# Side-chain replacements in a nanobody designed against a DUF1659 protein

The target is a DUF1659 domain-containing protein from Alicyclobacillaceae.

Target sequence: MAQTTELGRVLQLQFNVGTTSKGEIKVKNHNFPHVNPNVADDDLLAVGNALADLFSMPLYQVARTDQVALSVDSSSTVSTSSSSSTNSSGQAAQSNAASGA

Starting nanobody, numbered sequentially along the chain: QVQLVESGGGLVQAGASLRLSCAASGSYDDDDIGVMGWYRQAPGKQRELVAAITNPEDITNYADSVKGRFTISRDRAKNMVYLQMNSLKPEDTAVYYCNFLALRGYRAVDSWGQGTQVTVSS

All structures and changes in binding described here are computational predictions, and none has been confirmed by measurement.

1. The sequence containing V35G is predicted to bind the target more loosely than the starting design. The binder's V35, in CDR1, rests against A50, L51 and L54 on a target helix, whereas the glycine variant has no reliable pose. Removing the side chain probably leaves this hydrophobic surface uncovered, so valine stays.

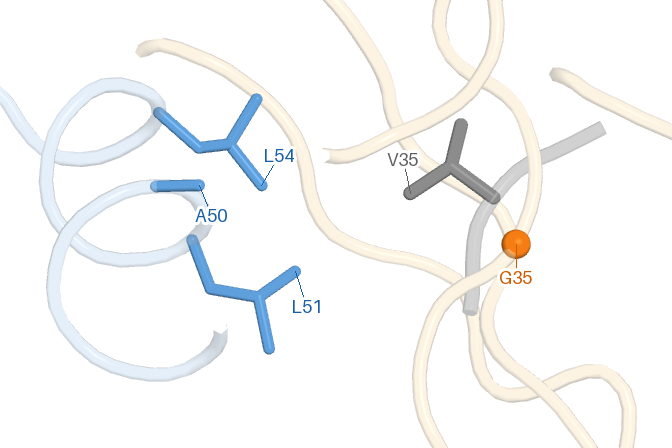
V35G beside target A50, L51 and L54, with the old side chain in gray, the new one in orange and target residues in blue. Dashes in these pictures mark polar contacts in a single prediction; the description keeps to bonds found in a majority of the models.

2. Compared with the starting design, L103P is predicted to be far weaker. L103, in CDR3, lies against the target's loop residue V35 and helix residues D43, L44 and V47. The proline variant cannot be placed with confidence. Proline lacks leucine's reach and constrains the backbone, and either property could disturb the fit.

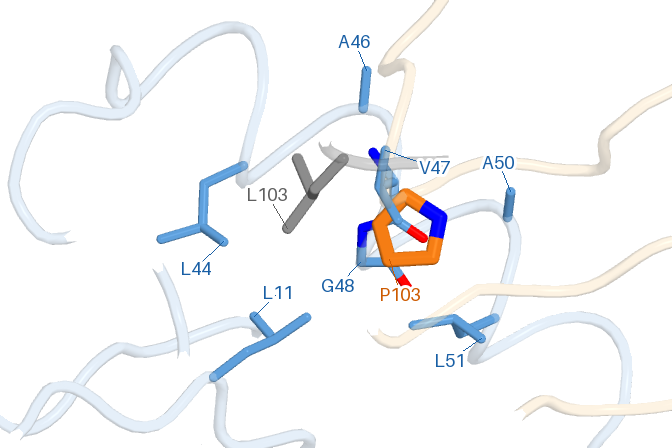
L103P laid onto the earlier design's pose, near target residues including L44, V47 and L51.

3. The prediction for L103K places it far below the starting design, again without a dependable pose. Lysine is long enough to reach the same residues, but it brings a charge to a mostly nonpolar site, and the nearby target D43 apparently does not compensate. Both replacements suggest that leucine's branched hydrocarbon suits this position, and it is retained.

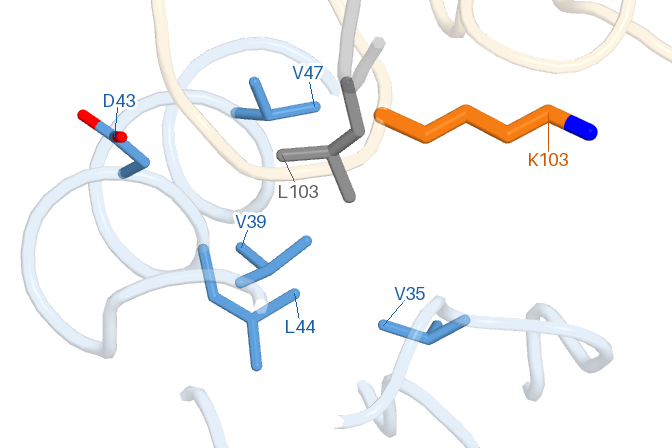
L103K laid onto the earlier design's pose, with target V35, V39, D43, L44 and V47.

4. With D30N, predicted binding remains about the same. Neither aspartate nor asparagine at this CDR1 position makes a persistent contact with the target, which is consistent with the loss of charge mattering little. The replacement is not carried forward.

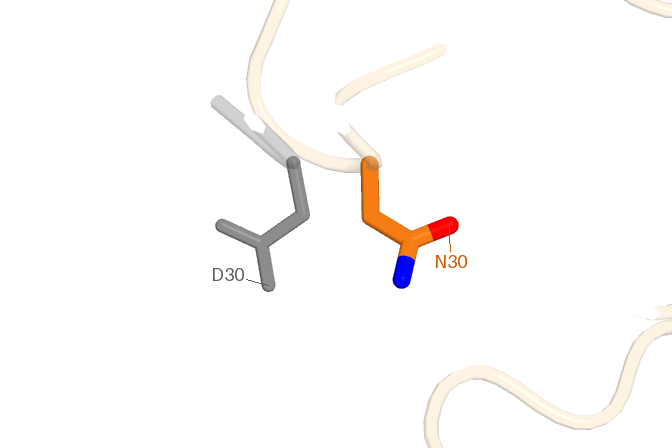
D30N, with no target residue close enough to be drawn.

5. The sequence containing I33P is expected to bind about as tightly as the starting design. Isoleucine at this CDR1 position leans on F32 in a target strand, and proline does likewise. A compact nonpolar ring seems sufficient for the contact but offers no advantage, so I33 remains.

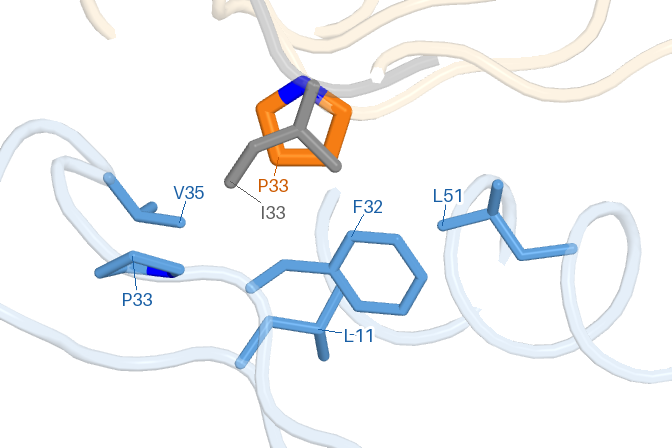
I33P with target F32 and the neighboring L11, P33, V35 and L51.

6. Against the starting design, L101F is predicted to be stronger. Leucine at this CDR3 position meets only target V47, while phenylalanine spans A46, V47 and A50. The two small alanines plausibly leave an open stretch of helix on which a broad ring can lie, burying more nonpolar surface. This variant becomes the best design so far.

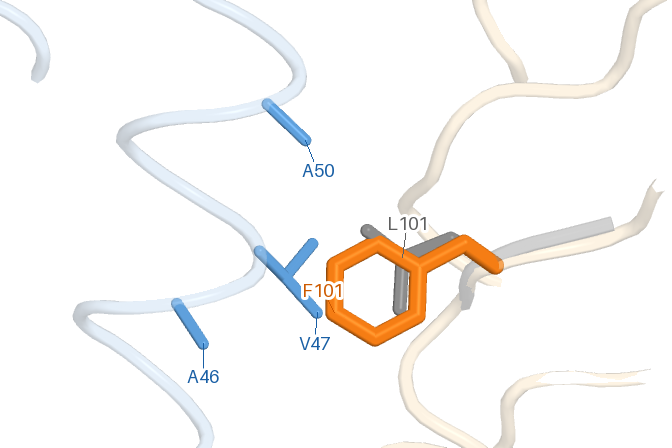
L101F against target A46, V47 and A50.

7. Modelling places A52F far below the best design so far. A52, in CDR2, sits against target L54, and the phenylalanine variant yields no trustworthy pose. Where a methyl group already reaches the target, there is probably no room for an aromatic ring. Alanine is kept.

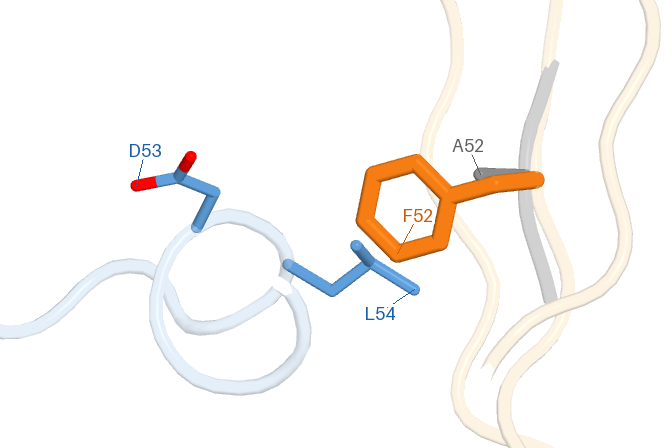
A52F laid onto the earlier design's pose, next to target D53 and L54.

8. For I59T, predicted binding is essentially unchanged from the best design so far. I59, in CDR2, contacts the target's loop residue F55, whereas the smaller, more polar threonine only grazes target L54. Meanwhile the binder's E57 gains packing against target H30 and F32, which may offset the loss. The design keeps isoleucine.

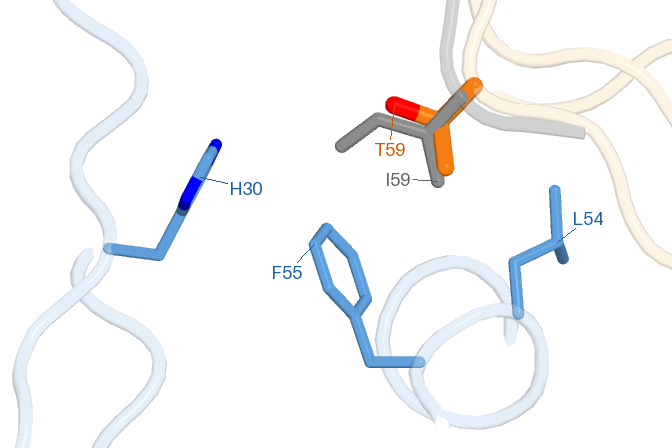
I59T near target H30, L54 and F55.

9. The sequence containing Y106M is predicted to bind about as tightly as the best design so far. Both side chains at this CDR3 position lie against N38 in a target loop, so the contact does not seem to need an aromatic ring. Methionine also forms a backbone-to-backbone hydrogen bond with target A40, but with no evident net benefit, and it is not adopted.

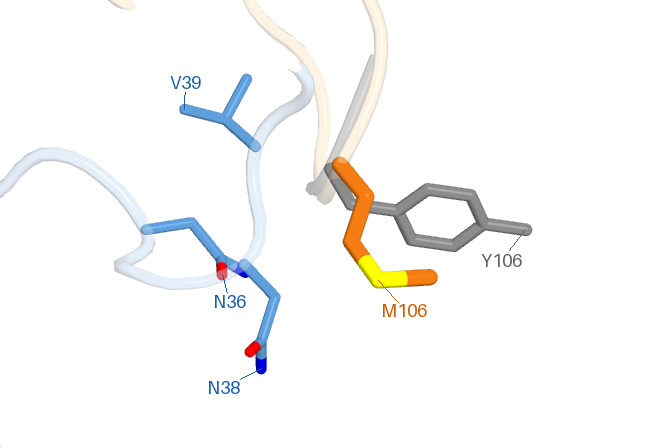
Y106M beside target N36, N38 and V39.

10. Relative to the best design so far, G105T is predicted to be far weaker. G105, in CDR3, only brushes target N36 and V39, yet the threonine variant has no convincing pose. Glycine may allow a close approach or a backbone turn that a β-branched residue cannot accommodate, and it stays in place.

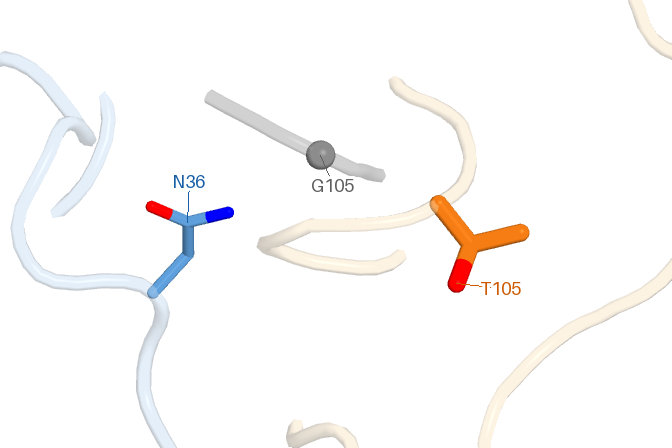
G105T laid onto the earlier design's pose, close to target N36.

11. The prediction for Y106D places it above the best design so far. Aspartate keeps tyrosine's contact with target N38. Elsewhere, the binder's G105 gains a backbone hydrogen bond to target N36 and its I59 gains contact with target L54, while its L103 loses contact with target D43 and L44. A short polar side chain may suit this asparagine-rich loop, although the mixed contact changes do not clearly explain the gain. D106 is carried forward alongside F101.

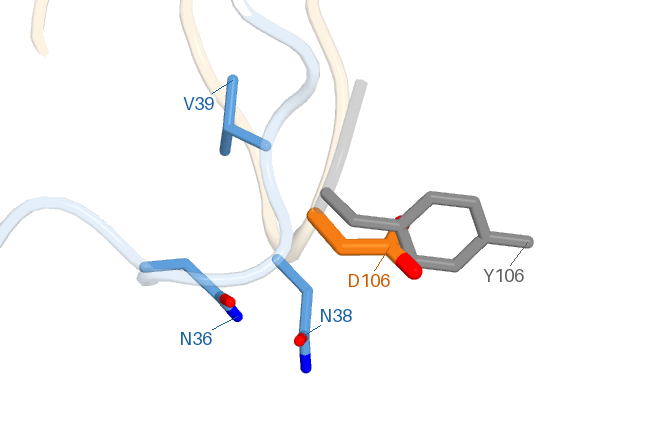
Y106D beside target N36, N38 and V39.

12. With D29S, T54I and P56V together, predicted binding improves over the best design so far. Position 29, in CDR1, has no lasting target contact before or after. In CDR2, T54 touches target L51 and L54, and isoleucine extends this to F32 and F55, while valine at 56 preserves proline's contact with target F32. The binder's L103 regains target L44, and its G105 loses the hydrogen bond to target N36. Exchanging a hydroxyl for more hydrocarbon amid leucines and phenylalanines is chemically sensible, but no variant isolates T54I, so the gain belongs to the group. All three replacements are carried forward.

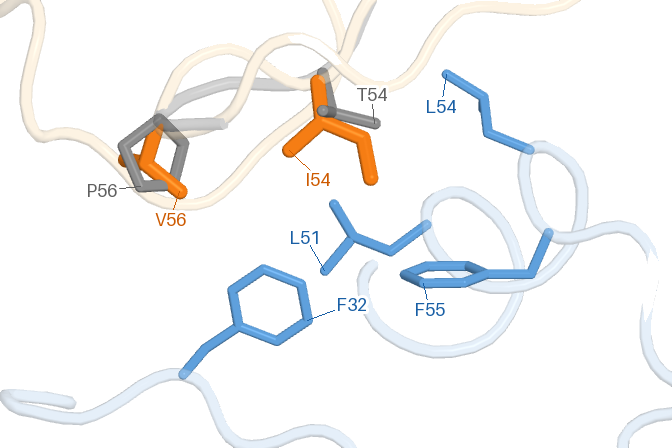
T54I and P56V with target F32, L51, L54 and F55.

13. The sequence containing I33S, G34F and I54Y is predicted to bind far more loosely than the best design so far. Beforehand, the binder's I33 contacts target F32, its G34 lightly touches target V47 and L51, and its I54 nestles among target F32, L51, L54 and F55. No reliable pose emerges afterwards. Serine gives up nonpolar surface and the two aromatic rings could crowd the interface, but their effects cannot be separated. None is retained.

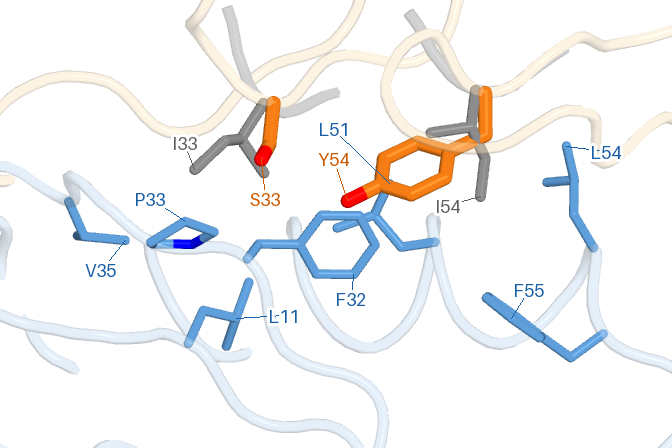
I54Y and I33S laid onto the earlier design's pose, with target residues including F32, L51, L54 and F55.

14. Compared with the best design so far, F101M is predicted to be weaker. Methionine still meets target A46 and V47 but no longer reaches A50. Leucine also missed A50, which supports the inference that the ring helps by covering more of the helix. Phenylalanine stays.

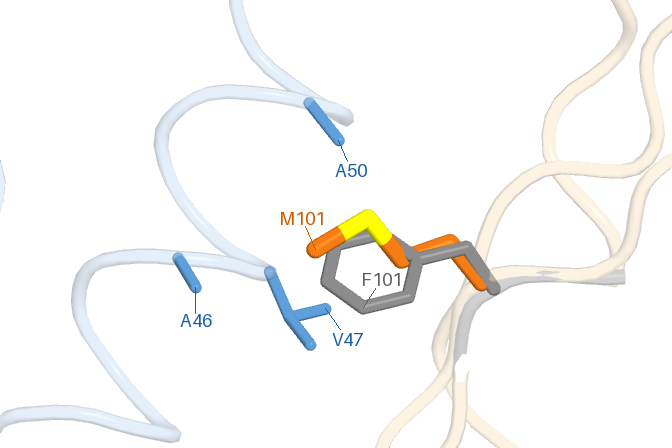
F101M against target A46, V47 and A50.

15. Modelling places I53M roughly level with the best design so far. Both residues at this CDR2 position make only glancing contact with target L54, so exchanging one nonpolar side chain for another appears to change little. I53 is kept.

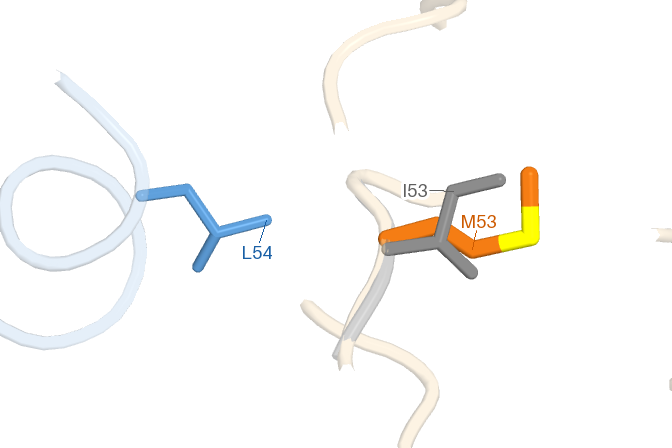
I53M near target L54.

16. For E57W, predicted binding deteriorates relative to the best design so far. E57, in CDR2, hydrogen-bonds to the target's strand residue H30 and lies against both H30 and F32. Tryptophan keeps the packing and adds target F55, but the hydrogen bond disappears and the binder's I54 loses contact with target F32. The extra bulk seems not to repay these losses, so glutamate remains.

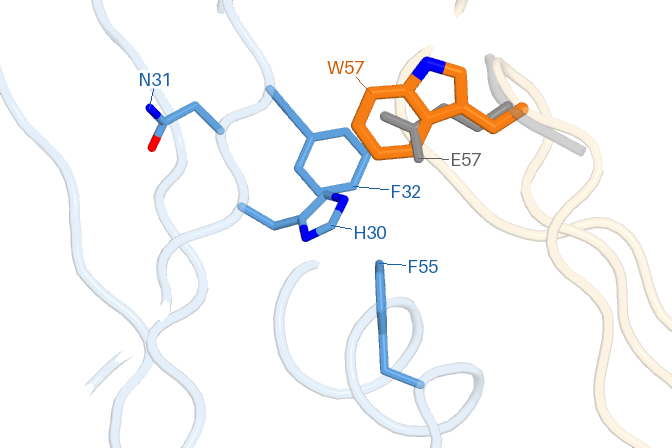
E57W with target H30, N31, F32 and F55.

17. The sequence containing D106Y is expected to bind about as tightly as the best design so far. Aspartate contacts target N38, and the restored tyrosine adds N36 and a backbone-to-backbone hydrogen bond with A40. Aspartate's earlier advantage is thus not seen after the replacements at 29, 54 and 56, and the contacts do not explain why. D106 stays, although any preference for it may depend on the surrounding sequence.

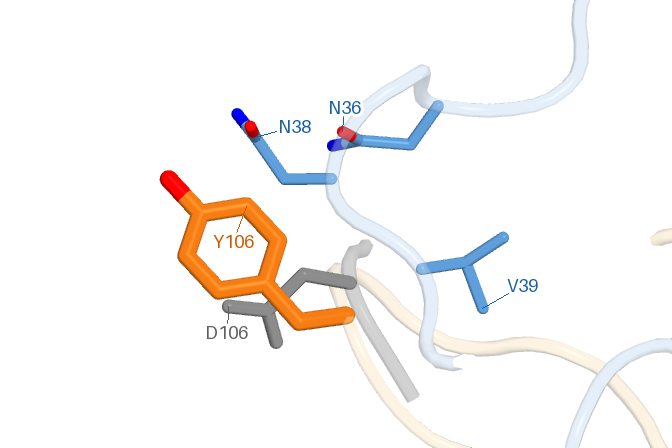
D106Y beside target N36, N38 and V39.

18. Against the best design so far, I33V is predicted to be about equivalent. Valine preserves the contact with target F32, and the binder's L103 picks up target D43. As with proline, a smaller nonpolar residue appears adequate here without being an improvement, so isoleucine is retained.

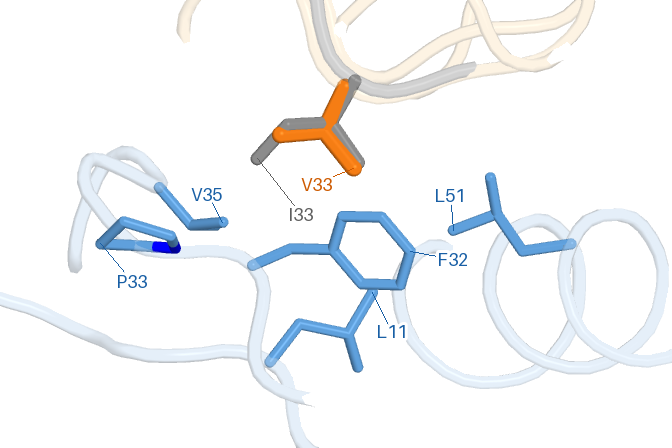
I33V with target F32 and the neighboring L11, P33, V35 and L51.

19. The prediction for G34A places it below the best design so far. Glycine at this CDR1 position skims target V47 and L51, whereas alanine skims only L51, and the binder's I33 comes into contact with target L51. These small shifts do not settle the cause, but even a methyl group may hinder the close approach to the helix or strain the loop. Glycine is kept.

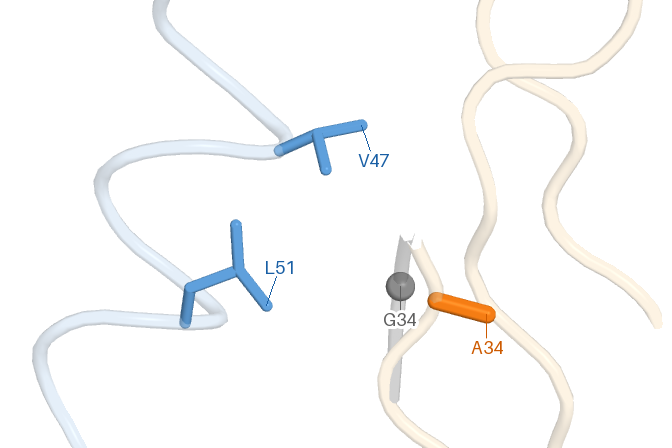
G34A near target V47 and L51.

The best design overall is variant 12, which carries D29S, T54I, P56V, L101F and Y106D. It is predicted to bind far better than the starting design, and its interface is modelled with confidence.

Final sequence: QVQLVESGGGLVQAGASLRLSCAASGSYSDDDIGVMGWYRQAPGKQRELVAAIINVEDITNYADSVKGRFTISRDRAKNMVYLQMNSLKPEDTAVYYCNFFALRGDRAVDSWGQGTQVTVSS

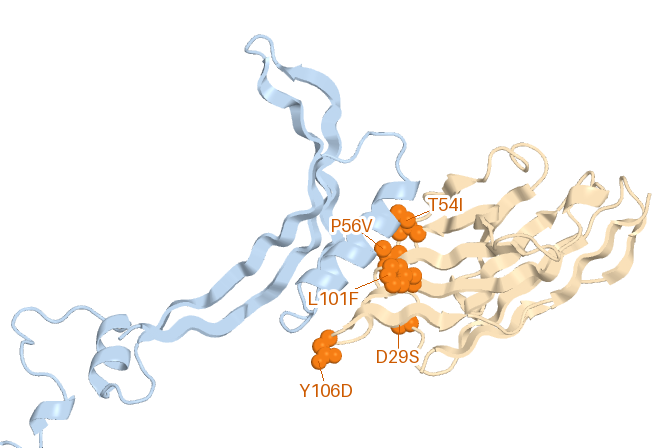
The whole final complex, with the target in pale blue, the binder in pale orange and the side chains that differ from the start as orange spheres.

The predictions favor a binder that covers the target's hydrophobic helix face with closely fitted nonpolar side chains. On the binder, this means an aromatic ring at 101 across target A46, V47 and A50, leucine at 103 against target V35, L44 and V47, and valine at 35 against target A50, L51 and L54. Isoleucine at 54 links the helix to target F32 and F55, with valine at 56 also on F32, though both are supported only as part of a group.

Polar contacts border this core. The binder's E57 hydrogen-bonds to target H30 and is favored over tryptophan. The final model also has a hydrogen bond from binder N61 to the backbone of target D53, and another from the backbone of binder A108 to target D43, although neither position was varied. Binder positions 30, 53, 59 and 106 tolerate the replacements tried, and 33 accepts several nonpolar residues.

The predictions argue against lysine or proline at binder position 103, removal of the side chain at 35, and added bulk at G34, A52 or G105. They favor a larger side chain where open nonpolar surface lies within reach, and small residues where the binder already passes close to the target.